# Nanobody variants against a Nitrospiraceae STAS domain-containing protein

Target, a STAS domain-containing protein from Nitrospiraceae: MVRLTVKATQNGTTTVEIEGRIVSEWINVVESECQGLLAQGNHVVLDFSAVNFVGEDGVRMIRRLIIKGCQIKNCPSFIQPILFT

Starting nanobody (numbered sequentially along the chain): QVQLVESGGGSVQAGGSLRLSCAASGNTSNIYILGWFRQGPGKEREGVASILIRSGTTYYTDSVKGRFTISQDNAKNTIYLQMNSLKPEDTAMYFCAGVREVYVGGLRRLDFGYWGRGTQVTVSS

Predicted complex (target, then binder):
Amino acid sequence: MVRLTVKATQNGTTTVEIEGRIVSEWINVVESECQGLLAQGNHVVLDFSAVNFVGEDGVRMIRRLIIKGCQIKNCPSFIQPILFT
Amino acid sequence: QVQLVESGGGSVQAGGSLRLSCAASGNTSNIYILGWFRQGPGKEREGVASILIRSGTTYYTDSVKGRFTISQDNAKNTIYLQMNSLKPEDTAMYFCAGVREVYVGGLRRLDFGYWGRGTQVTVSS
């Protein structure tokens, strides 16, 4: 199960808290929601503090969002080398 | 909370058609997306088709484009999957799944992972 919580926008920055498992199921929806926030002109920060697993499709989706300008915070140590190398 | 119940599964010869139904009940006013997933023998569960309830926007995985059609009847809180030109590789357990949009303390939250029990589709050659 995954959950997205869209925090209140502060100074043009919107934080999206992600909880649970980022796997192939619903990847297109997660990506589309984040892209929609970017299209509104928001600076988007993805909070990974409650993420406990990321599958390969999830990693690819997150990389696409980073290329489009999303920032990541609280990235788990086991995910960080995959996303940033 | 939302309950999802699939129906319409069965056995059919290759080239045949089936129509799956998924009825949503319970707190249905906050359903954001309904869709179909399938899991074949020894395979990972994969997305097949989905629909944004408010806009009617649809998505299909490439292997079913042109053969499968997702639709909705909002008056009945039901989606359908019309499956035409069925192939043996379409054999799978088909699951209805949903995403809820809720507001908690004024914050928008998307809850994934509402699943039906599944309905078996078997396509024989």

All structures and outcomes here were computed predictions, untested by experiment.

## L52R and L107E

Summary line: L52R with L107E and predicted binding. Direction: upward.

In CDR2, L52 had no stable contact, whereas R52 hydrogen-bonded to target S32 and formed a salt bridge with target E33. In CDR3, L107 had rested against target T5, K7 and A8; E107 kept only K7, now with a salt bridge. Either new charge pair could explain the gain. This variant became the baseline.

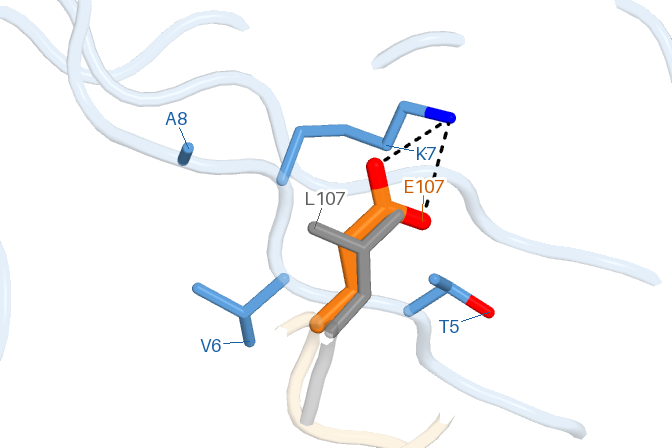
L107E beside target T5, V6, K7 and A8, with the old side chain gray, the new one orange and the target blue. These views use one predicted model apiece and draw its polar contacts as dashes; some don't hold up in repeat predictions, and the text doesn't count them.

## G35T and G113F

Predicted effect on affinity, G35T with G113F: detrimental.

T35 pressed against target W26, which G35 had only grazed, and position 113 traded a faint contact with target M1 for one with W26. Binder Y114 gained hydrogen bonds, but binder I33 and F37 lost W26, and F112 lost target V30. The added bulk may have disturbed existing packing. The baseline was kept.

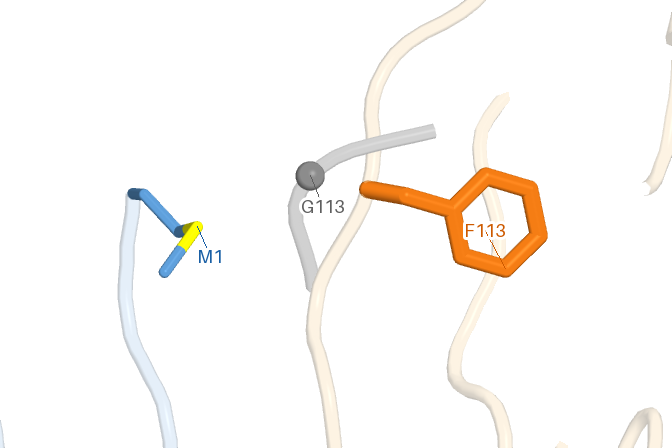
G113F beside target M1.

## I33M and A97I

Annotation for I33M with A97I: strongly affinity-reducing, as modelled.

I33 had touched target W26 and V29, while M33 held only V29. I97 still met W26, as alanine had, but binder F37 lost that ring and binder W115 picked it up. Crowding around the tryptophan was a plausible cause. Neither change was retained.

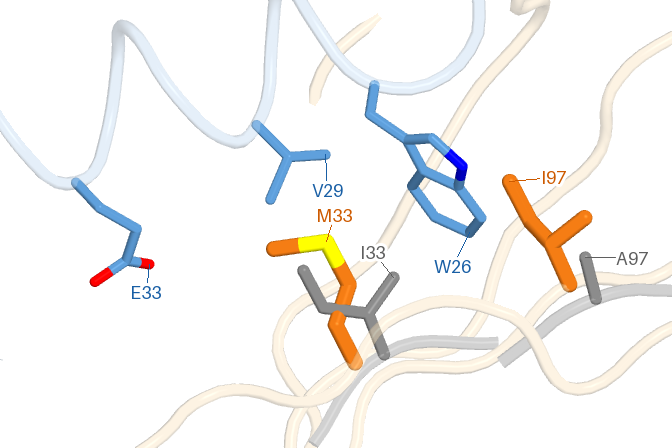
I33M and A97I with target W26, V29 and E33.

## Y32H and Y59A

On the matter of Y32H with Y59A, predicted binding suffered badly.

The smaller H32 preserved tyrosine's hydrogen bond to target E33 but not its packing there. A59 gave up a glancing contact with target N28, and binder I33 came away from target W26. Either tyrosine may have supplied useful surface, and both stayed in the baseline.

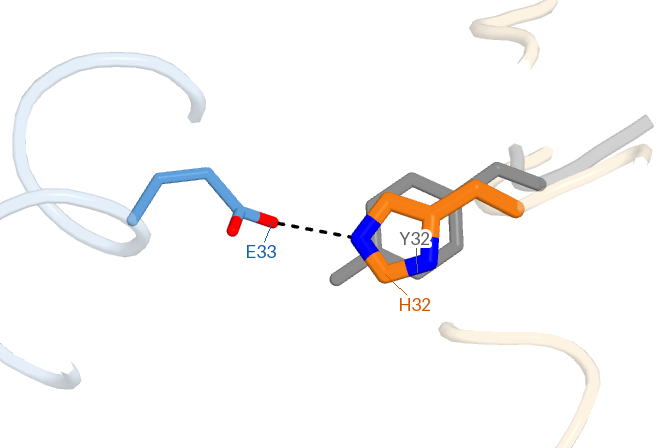
Y32H beside target E33.

## I33Y and F112L

Summary line: I33Y with F112L and computed binding. Direction: downward.

F112 had nestled among target V2, L4, W26, V29 and V30. Leucine maintained the backbone hydrogen bond to V2 but lost L4 and V30, suggesting that it underfilled this hydrophobic patch. Y33 kept target V29 without W26, and the salt bridge from binder R45 to target E25 disappeared. The baseline stood.

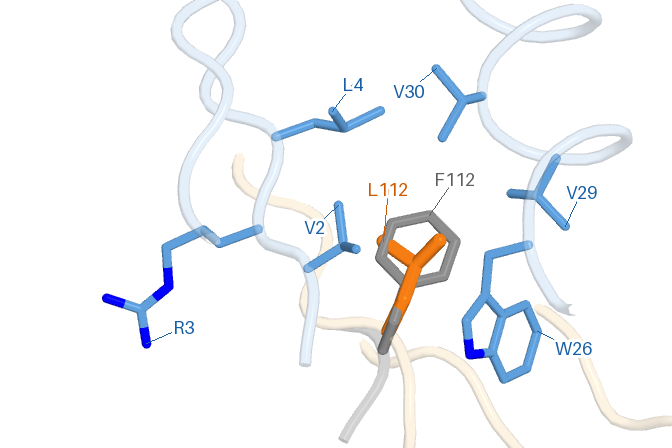
F112L among target V2, L4, W26, V29 and V30.

## R108V, R109E and F112W

Expected effect on affinity, R108V with R109E and F112W: severely detrimental.

The variant could not be placed reliably on the target, so its contacts were unknown. Valine could not reproduce R108's salt bridge to target E33, and tryptophan may have been too large for F112's site. Any relief from removing R109's positive charge near target R3 did not rescue the combination, which was dropped.

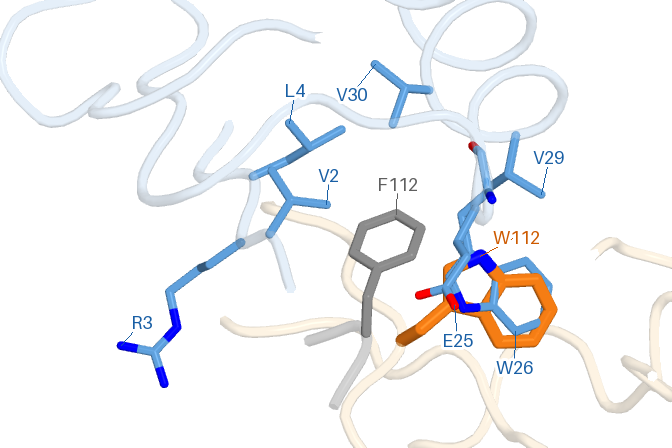
F112W overlaid on the earlier pose, among target V2, L4, W26, V29 and V30.

## I33R, Y59H and F112L

Annotation for I33R with Y59H and F112L: predicted to be affinity-reducing.

L112 again fell short of target L4 and V30, and binder R45 again lost target E25. R33 touched target V29 but not W26, while H59 lost the light touch on target N28. The repeated losses cast suspicion on F112L, though it was never tried alone. The baseline was unchanged.

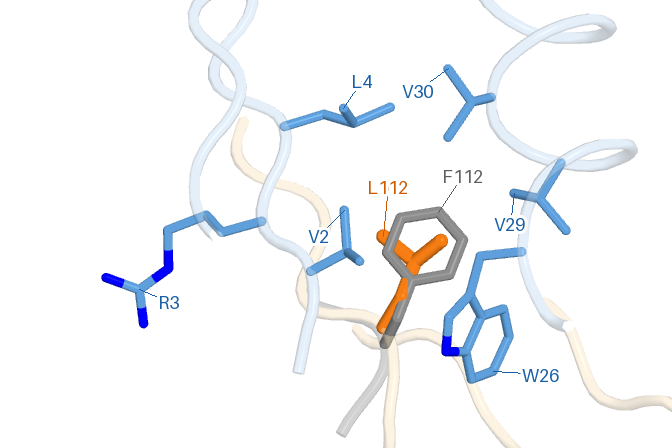
F112L with target V2, L4, W26, V29 and V30.

## I33L, G35F and F112N

With I33L, G35F and F112N, modelled binding suffered greatly.

Of phenylalanine's partners, the small, polar N112 retained only target W26, losing even the backbone bond to V2. L33 left W26 and merely brushed target V29. F35 reached target E25 and W26, but binder F37 and A97 lost W26. A poorly filled hydrophobic patch and crowding probably both contributed. The variant was set aside.

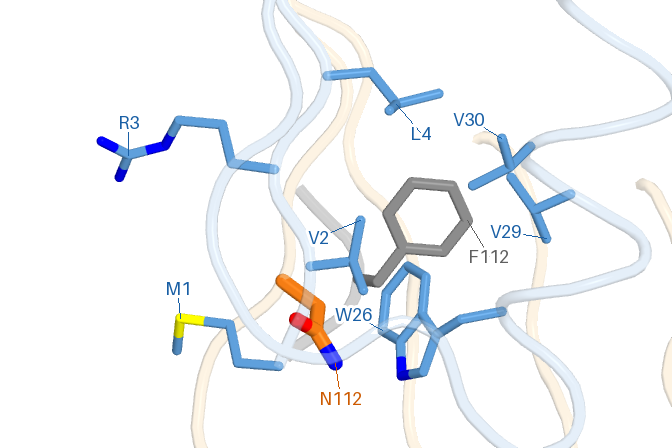
F112N among target V2, L4, W26, V29 and V30.

## Y32W and L110K

Summary line: Y32W with L110K and predicted binding. Direction: sharply downward.

W32 lay against target V29, abandoning tyrosine's hydrogen bond and packing with E33. K110 kept the backbone bond to target L4 and added a salt bridge to E33, but lost leucine's packing on L4. The extra charge pair apparently could not offset these losses. Neither change was carried forward.

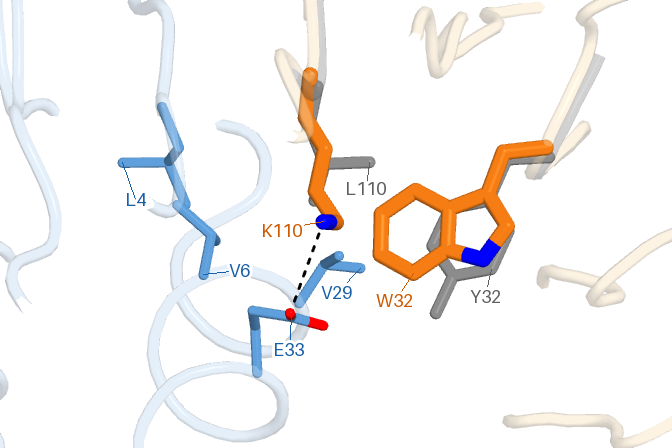
L110K and Y32W with target L4, V6, V29 and E33.

## V99I, E101Q and D111S

Computed effect on affinity, V99I with E101Q and D111S: beneficial.

One carbon larger than valine, I99 kept target W26 and extended to V29. Binder S50 also gained W26, and E107 gained target T5. Position 101 had no stable contact before or after. S111 surrendered aspartate's salt bridge to target R3 and only skimmed V2 and R3, so better packing seemed the likelier explanation. All three changes entered the baseline.

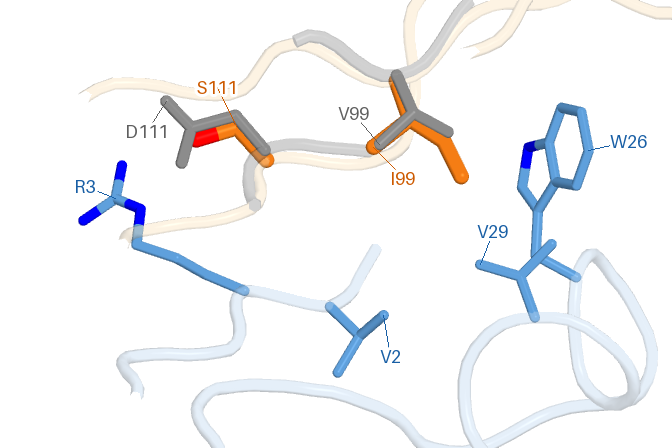
V99I and D111S with target V2, R3, W26 and V29.

## R108V and G113F

Annotation for R108V with G113F: strongly affinity-reducing in the prediction.

No trustworthy arrangement of the complex emerged. R108 had provided a backbone bond to target V6 and a salt bridge to E33, while G113 had only grazed target M1. An earlier G113F variant had still docked, which pointed toward the missing arginine without proving it responsible. The baseline was kept.

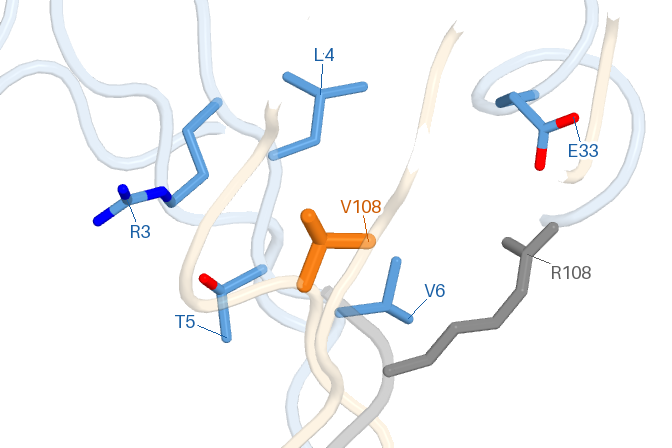
R108V overlaid on the earlier pose, near target T5, V6 and E33.

## I33V and T57S

On the matter of I33V with T57S, predicted binding improved.

The shorter V33 held target W26 and released V29, and position 57 remained without a stable contact. Binder Y59 settled against target N28, while F112 gained target M1 and R3 but lost V29. A small repositioning may have helped, though the contacts gave no clear cause. This variant became the baseline.

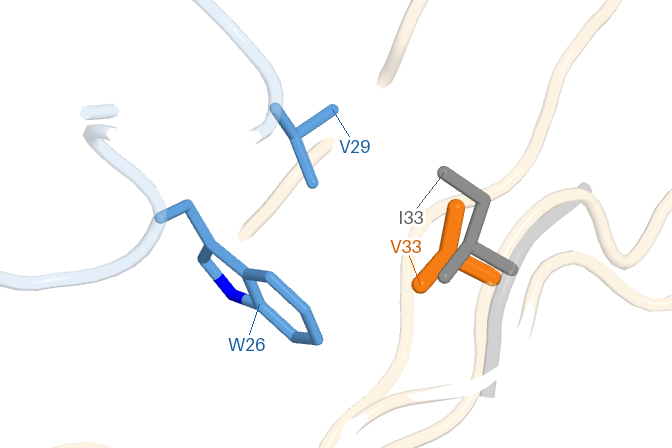
I33V beside target W26 and V29.

## G98L and L110I

Summary line: G98L with L110I and expected binding. Direction: steeply downward.

L98, like glycine, scarcely met target W26. I110 preserved the backbone bond to target L4 and the contact with E33, and added packing on L4. Binder F112 returned from target M1 and R3 to V29. These contacts did not explain so large a drop; perhaps CDR3 needed glycine at 98 for its shape. Both changes were discarded.

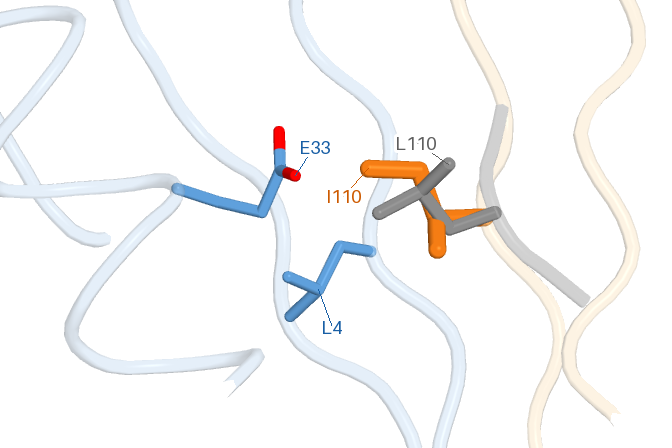
L110I beside target L4 and E33.

## S50T and G98S

Modelled effect on affinity, S50T with G98S: highly detrimental.

T50 exchanged serine's packing on target W26 for a hydrogen bond to N28, and S98 remained at the fringe of W26. Binder V33 lost W26, and F112 again left target M1 and R3 for V29. Thinner cover on the tryptophan, or the loss of glycine, could have been responsible. The baseline stood.

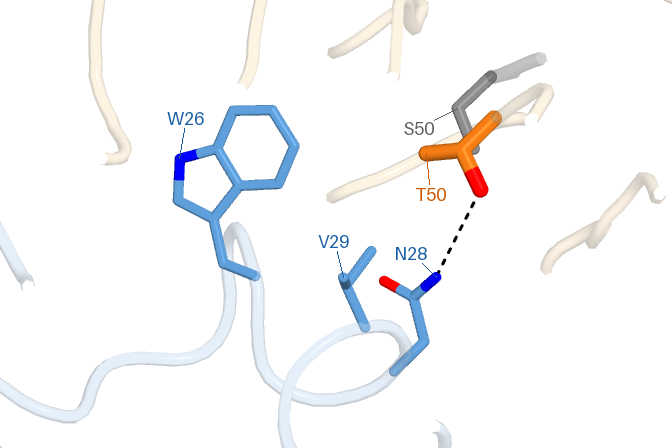
S50T with target W26, N28 and V29.

## A97N, L110D and S111T

Annotation for A97N with L110D and S111T: expected to be severely affinity-reducing.

The nanobody's position became too uncertain to read contacts from. Previously, A97 had lightly touched target W26, S111 had skimmed target V2, and L110 had leaned on target E33. Aspartate at 110 would put a negative charge beside that glutamate, a plausible source of repulsion. None of the changes was kept.

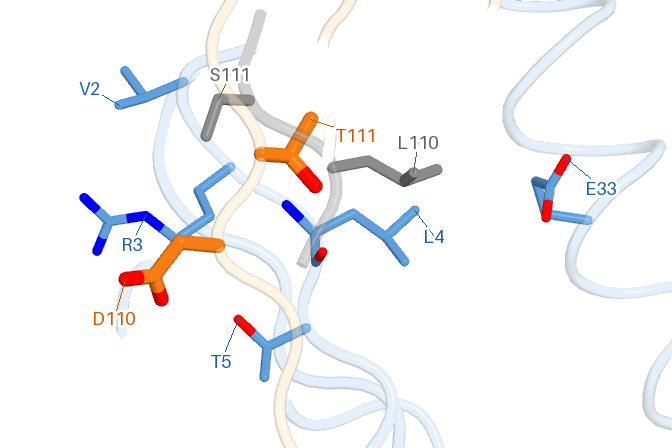
L110D and S111T overlaid on the earlier pose, near target V2, R3, L4 and E33.

## R108K and R109F

With R108K and R109F, computed binding suffered heavily.

Again, no dependable complex was obtained. Lysine conserved the charge but may have lacked the reach and hydrogen-bonding geometry that R108 offered target E33. Phenylalanine, replacing an arginine that lay against target T5 and near R3, could also have been at fault. Both arginines stayed.

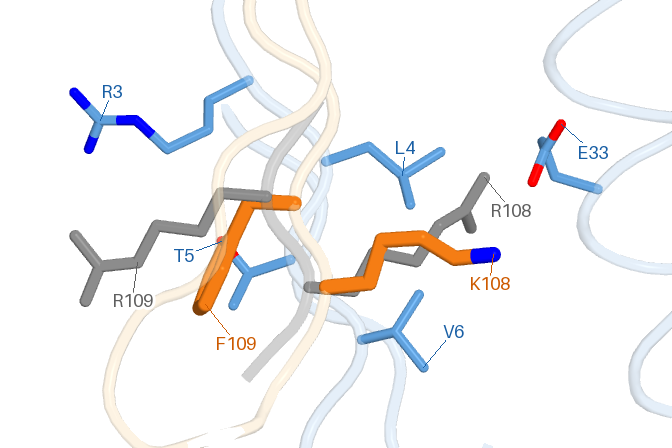
R109F and R108K overlaid on the earlier pose, near target R3, T5, V6 and E33.

## R54E and I99V

Summary line: R54E with I99V and predicted binding. Direction: far downward.

Returning to valine at 99 kept target W26 but lost V29, consistent with a useful role for isoleucine. Binder F112 once more moved off target M1 and R3 onto V29. Position 54 had no stable contact in either form, although its charge reversal may have acted at a distance. The baseline was retained.

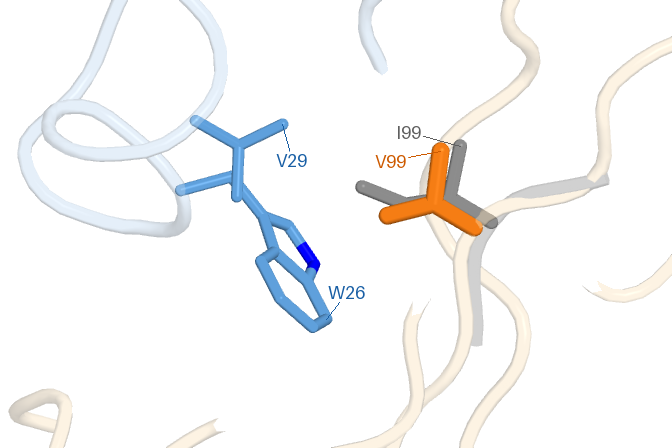
I99V beside target W26 and V29.

## Final design

The best design carried I33V, L52R, T57S, V99I, E101Q, L107E and D111S. It was predicted to bind far better than the start, with a confidently modelled interface.

Final sequence: QVQLVESGGGSVQAGGSLRLSCAASGNTSNIYVLGWFRQGPGKEREGVASIRIRSGSTYYTDSVKGRFTISQDNAKNTIYLQMNSLKPEDTAMYFCAGIRQVYVGGERRLSFGYWGRGTQVTVSS

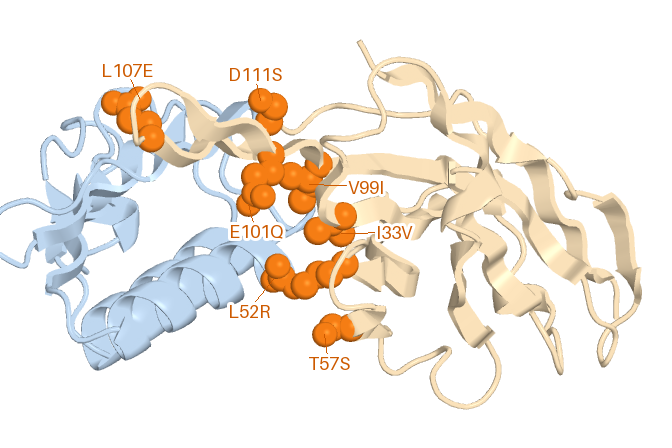
The whole final complex, with the target pale blue, the binder pale orange and side chains that differ from the start as orange spheres.

## What the predictions favored

The predictions favored a CDR3 paired with the target's N-terminal strand, through backbone bonds from binder R108, L110 and F112 to target V6, L4 and V2, respectively. Arginine, leucine and phenylalanine appeared to suit those positions: every variant replacing any of them fared worse, though no change was tested alone.

Target W26 was best accommodated by binder F37, compact V33 and S50, and an I99 long enough to reach target V29 as well. Around this core, the favored charges were complementary: binder R52 and R108 with target E33, R45 with target E25, and E107 with target K7. Binder Y32 added packing and a hydrogen bond at E33, whereas the salt bridge to target R3 seemed dispensable.

The predictions argued against extra bulk at binder G35, A97, G98 and G113, a charge at 110, and exchanging established packing for a new polar contact.